# Redesigning a minibinder for F-box and leucine-rich repeat protein 17

The target is F-box and leucine-rich repeat protein 17 from Actinopteri.

Target sequence: FSCNACVEIIAKEGRSLKELYLVSCKITDHALIAIGQYSSSIETVDAGWCKEITDQGATQIARSSKSLRYLGLMRCDKVNEETVERLVLQYPHIVFSTVMQDCKRTLERAYQMGWSPNTSTAS

Starting binder: GDDASRSDFRWMRSLLKAMRQLLEQMQEVFRKGDHTDEQRELFRQFKRVYRDLTEEYRKYEKKRR

The predicted pose of the binder on its target:
Amino acid sequence: FSCNACVEIIAKEGRSLKELYLVSCKITDHALIAIGQYSSSIETVDAGWCKEITDQGATQIARSSKSLRYLGLMRCDKVNEETVERLVLQYPHIVFSTVMQDCKRTLERAYQMGWSPNTSTAS
Amino acid sequence: GDDASRSDFRWMRSLLKAMRQLLEQMQEVFRKGDHTDEQRELFRQFKRVYRDLTEEYRKYEKKRR
Repeated sequence: FSCNACVEIIAKEGRSLKELYLVSCKITDHALIAIGQYSSSIETVDAGWCKEITDQGATQIARSSKSLRYLGLMRCDKVNEETVERLVLQYPHIVFSTVMQDCKRTLERAYQMGWSPNTSTAS
Repeated sequence: GDDASRSDFRWMRSLLKAMRQLLEQMQEVFRKGDHTDEQRELFRQFKRVYRDLTEEYRKYEKKRR
């Protein structure tokens, strides 16, 4: 039984499934496509370090899942950051995690908490 | 691809500079001891993402040599 086949079964059977942690699993885009197609409840998918995931898999799960709120793509070497930037704009209810996106969000949080080297709201 | 990696390299450099500046400010607050639990958690997150970005930057720096 392959990792893709296991994920497909879990997506079909897990009607209340909300989280899947697939870090460093031997999955391809097929697994992400299956989750988006079959799970109506999934909210969090972490596919970090899955070296066979591409732009297509990331795009398809974001397009097809109505429940997804988080997609982890840390160190997915075949997922281009430019694609993730477009996905962020197209799907504002989904948090996409990459090295660059995590840095941007952490910087934004720091600014919201009042940290700034040279930026001020003082007039 | 390798062409996309040159664009990422310059973006990473800009992010590293911004994050380094804020990290220095956070370290000063910690030296004074005037920090909240929320600031402590942010500082830990900042160090973690800064380390990850530095590692990615080093990969592209090696390719340029």

All structures and changes in binding described here come from a model's predictions for each variant, not from measurements.

Step 1. With A18L, L22Q and E56P, the binder is predicted to bind worse. It docks differently: Q22 hydrogen-bonds to the target's D102 and T106, abandoning L22's place against L107, Y111 and W115 to P117. L18 only grazes the target, and P56 loses the salt bridge to the target's R75. A polar residue on a hydrophobic patch and a proline within a helix are both plausible causes.

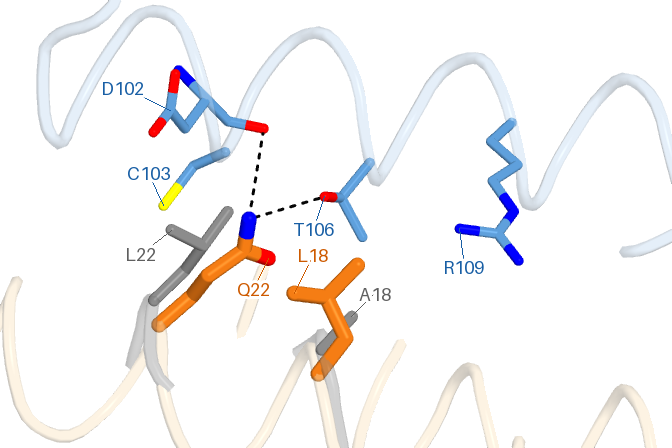
L22Q and A18L near the target's D102, C103, T106 and R109, with the old binder laid onto the new pose, old side chains gray, new ones orange and target residues blue. In every panel, a dashed line is a polar contact in that particular model; the text counts only contacts that most of the models share.

Step 2. M19N, M26L and E56Y together are predicted to be severely damaging. The starting design rests M19 on the target's C103 and L107, M26 on W115, and E56 against R75 and V99. The variant has no reliable pose, so its contacts cannot show which mutation is responsible.

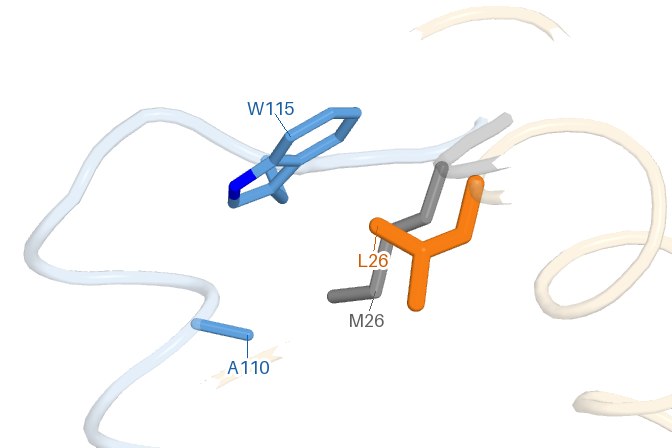
M26L near the target's A110 and W115, with the variant laid onto the earlier pose.

Step 3. Computed binding goes down sharply with D52I and K59Q. Binder position 52 shifts from the target's V99 to M74, and Q59 removes a positive charge beside R75. That relief might be expected to help, but the binder also loses E55's salt bridge to R75, M12's contact with M100 and V49's with T106.

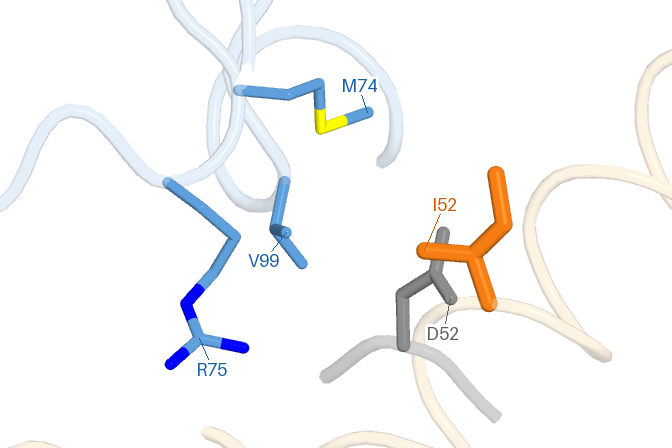
D52I with the target's M74, R75 and V99.

Step 4. W11K, L15I and Q45D give a better predicted binder. K11 still touches the target's M100 and adds a salt bridge to E85, while I15 extends from M100 to K104. Position 45 leaves the target's T106 to pair with R109. Complementary charges may explain the gain, though no mutation is tested alone. This variant becomes the current lead.

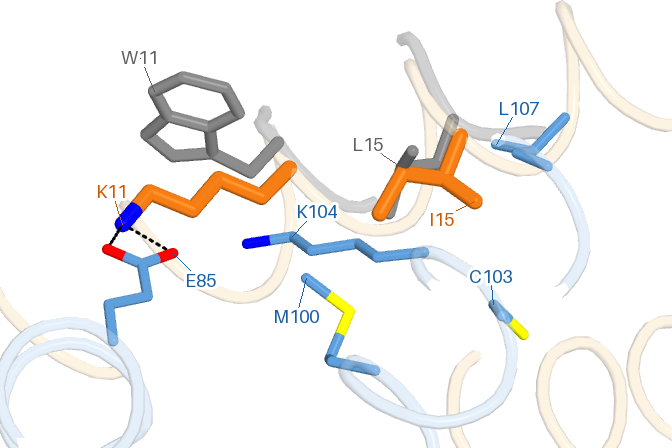
L15I and W11K with the target's E85, M100, C103, K104 and L107.

Step 5. The combination E38K, L42Q and K59Y is predicted to bind much worse than the current lead. L42 lay across the target's R109, A110 and M113; Q42 keeps only M113, adding a hydrogen bond to W115. K38 and Y59 find no stable partner, and the binder's D45 parts from R109. The hydrogen bond seems a poor exchange for leucine's nonpolar coverage.

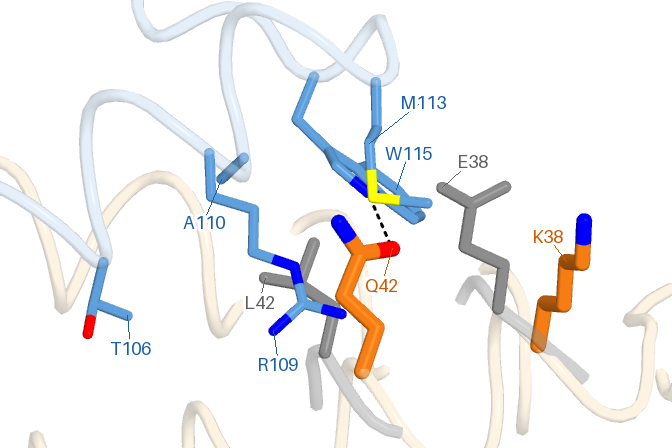
L42Q and E38K with the target's T106, R109, A110, M113 and W115.

Step 6. Q39E, V49D and E56Y are predicted to be tolerated, with no gain, so the current lead stands. D49 hydrogen-bonds to the target's T106 but sits near the negative D102, effects that may cancel. Y56 replaces a salt bridge with packing on the target's R75 and keeps V99, while position 39 remains marginal.

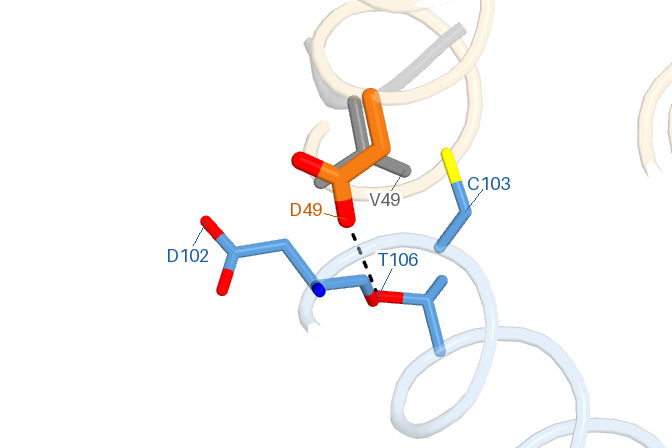
V49D with the target's D102, C103 and T106.

Step 7. Computed binding goes down with D8H, L42V and K59W. H8 settles against the target's E81 and M100, but W59 makes no lasting contact, and V42 lets go of A110. Valine is shorter than leucine and less suited to helices, so it may fill this site poorly.

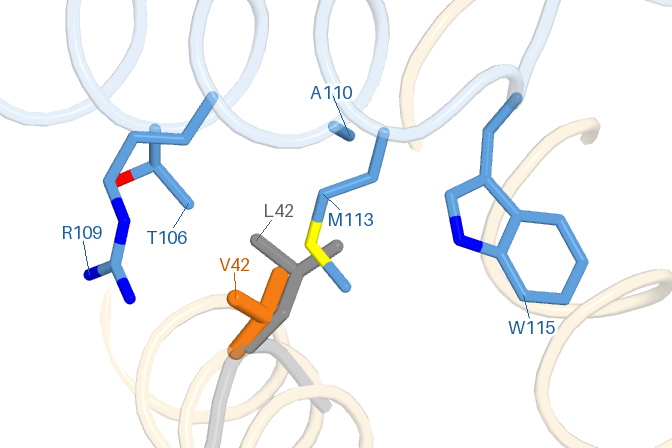
L42V with the target's T106, R109, A110, M113 and W115.

Step 8. Q21M, L42N and E56D make a far poorer predicted binder. M21 still meets the target's P117 and D56 still pairs with R75, although it loses V99. N42 retains only M113. Every replacement of the binder's L42 has lost the target's A110 and loosened neighboring D45's packing on R109, suggesting that leucine supports this whole patch.

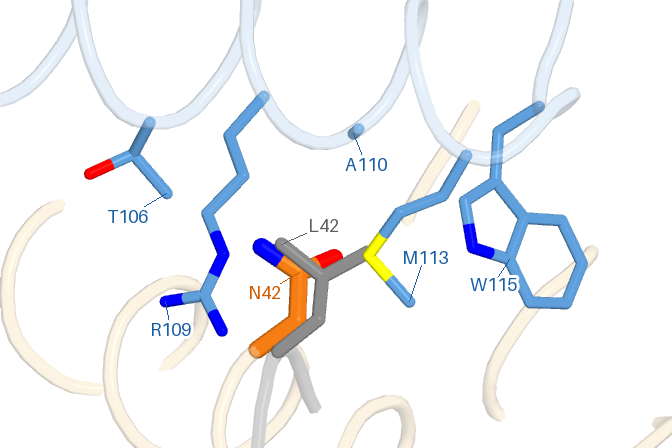
L42N with the target's T106, R109, A110, M113 and W115.

Step 9. Together, F46L, D52E and L53F are predicted to be damaging. L46 keeps the target's T106 but loses L107, E52 gains a salt bridge to R75, and F53 spreads onto M100. Meanwhile the binder's K11 and M12 lose M100, and K11 loses E85. The bulky F53 may be crowding the first helix away.

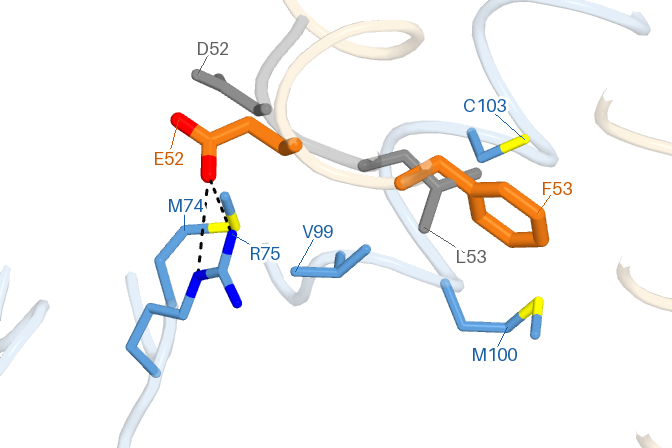
L53F and D52E with the target's M74, R75, V99, M100 and C103.

Step 10. With M12W, D45F and F46Q, computed binding drops steeply. No dependable pose emerges, so any explanation rests on the old contacts. The mutations enlarge a residue near the target's M100, remove the charge paired with R109, and put a polar group where phenylalanine covered T106 and L107.

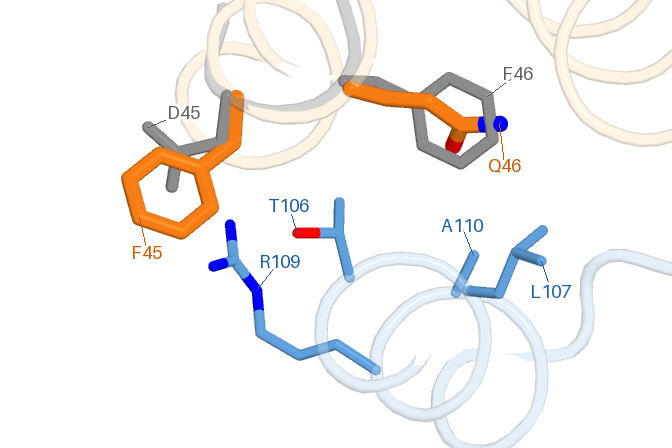
D45F and F46Q near the target's T106, L107, R109 and A110, with the variant laid onto the earlier pose.

Step 11. K17R, F46L and E56Y are predicted to be advantageous. R17 makes no steady contact, L46 keeps only the target's T106, and Y56 lies against R75 and V99, a suitable setting for an aromatic ring. The binder's I15 also gains C103. Both F46L and E56Y appeared in unsuccessful combinations, so their value may depend on context. All three mutations enter the current lead.

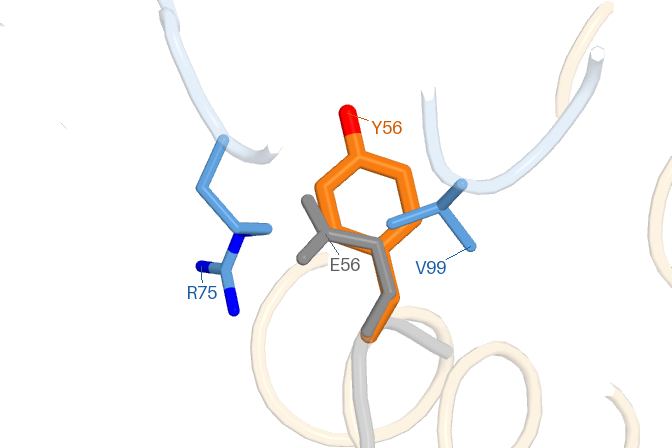
E56Y with the target's R75 and V99.

Step 12. V49D, Y60V and R65Q leave computed binding about the same, and none is kept. Binder positions 60 and 65 lack stable target contacts before and after. D49 again combines a hydrogen bond to the target's T106 with a like charge near D102.

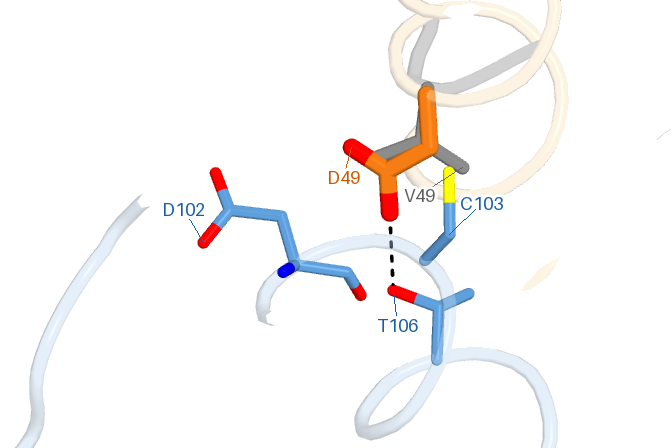
V49D with the target's D102, C103 and T106.

Step 13. Computed binding goes up with D3A and K59D. Binder position 3 has no steady contact either way, whereas D59 turns a repulsion from the target's R75 into a salt bridge. That reversal is the likelier cause, and the uncharged residues tried at 59 could not offer this pairing. Both mutations join the current lead.

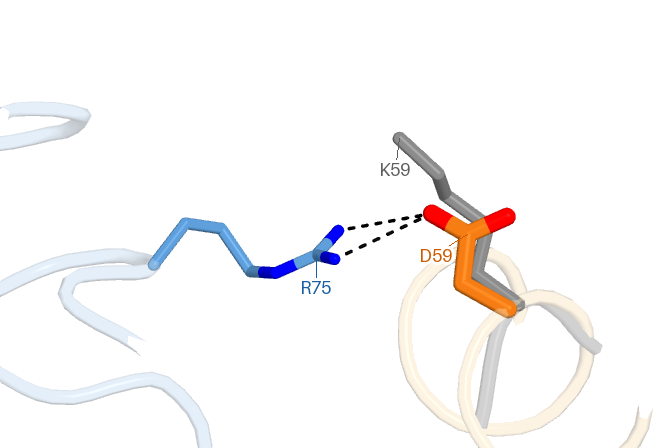
K59D with the target's R75.

Step 14. The pair A18P and M19N is predicted to bind worse. P18 still touches the target's P117, and N19 still touches C103 and L107, so lost contacts do not explain the result. Asparagine may suit that nonpolar surface less well than methionine, and proline can strain a helix.

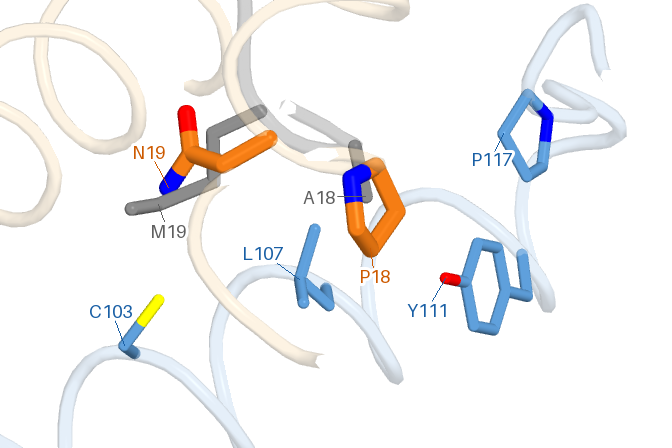
A18P and M19N with the target's C103, L107, Y111 and P117.

Step 15. Q39E with V49D is predicted to be tolerated, leaving the current lead in place. E39 rests on the target's W115 as glutamine did, consistent with their similar shapes. D49 repeats its apparent compromise between the target's T106 and D102.

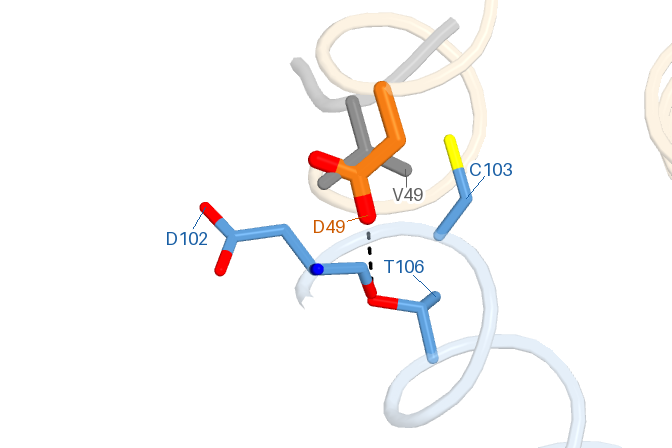
V49D with the target's D102, C103 and T106.

Step 16. E38T, E41L and L53V yield a poorer predicted binder. T38 gains packing on the target's M113, L41 only brushes R109, and V53 keeps V99 and C103. Valine may fill the space less fully, and the binder's K63 loses its salt bridge to the target's D77, but the cause is uncertain.

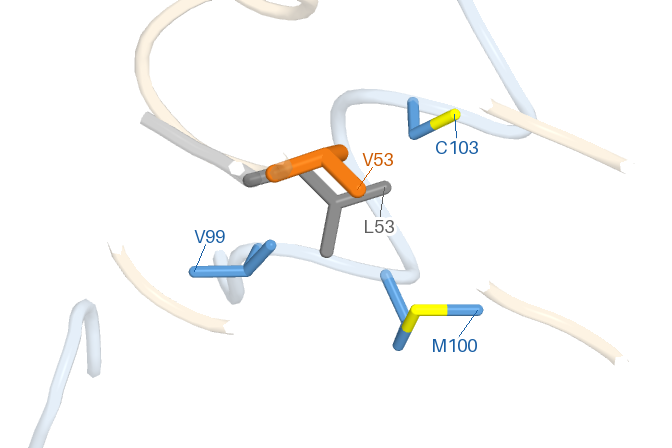
L53V with the target's V99, M100 and C103.

Step 17. Computed binding is essentially unchanged by A18P and V49D, and the current lead stays. P18 touches the target's L107 as well as P117, while D49 behaves as before. Because proline is accommodated here, M19N becomes the stronger suspect in step 14.

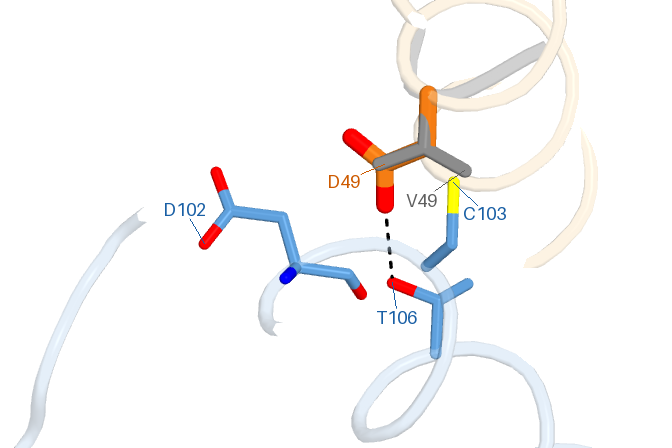
V49D with the target's D102, C103 and T106.

Step 18. Q39E, V49D and E55D are predicted to bind about as well as the current lead and are not adopted. E39 eases off the target's W115, and position 55 has no steady partner either way. D49 again hydrogen-bonds to the target's T106 beside D102, with no net benefit.

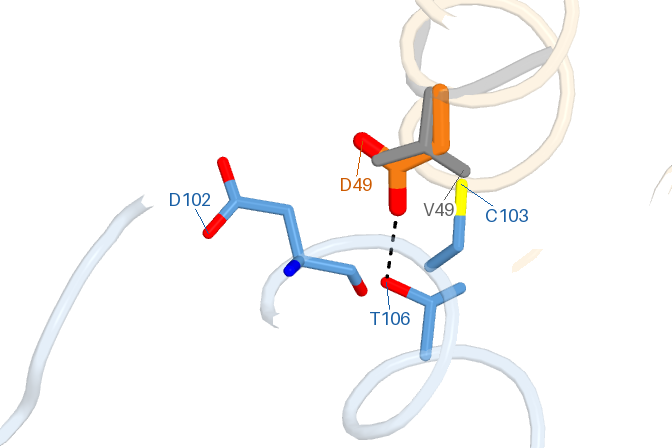
V49D with the target's D102, C103 and T106.

The best design comes from step 13 and carries D3A, W11K, L15I, K17R, Q45D, F46L, E56Y and K59D. It is predicted to bind far better than the starting binder, with a confidently modelled interface.

Final binder: GDAASRSDFRKMRSILRAMRQLLEQMQEVFRKGDHTDEQRELFRDLKRVYRDLTEYYRDYEKKRR

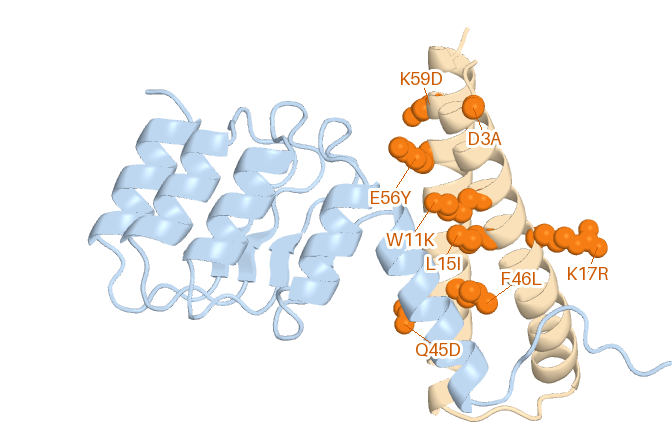
The final complex, with the target pale blue, the binder pale orange and side chains that differ from the start as orange spheres.

The predictions favor a mostly hydrophobic center. The binder's I15, M19, L46 and L53 cover the target's helix from V99 to L107, L42 spans R109, A110 and M113, and L22, M26 and V29 gather around W115, with Q25 hydrogen-bonding to the S116 backbone. Leucine looks best among the residues tried at 42 and 53, while 46 accepts leucine or phenylalanine.

Around that center, the predictions favor complementary charges: the binder's D45 for the target's R109, D59 for R75 and K63 for D77, with Y56 lying along R75. Binder positions 18, 39 and 49 tolerate the changes made together there without gain. Polar residues at 19, 22, 42 or 46 and a positive charge near the target's R75 appear best avoided, though these lessons all come from mutations tested in combination.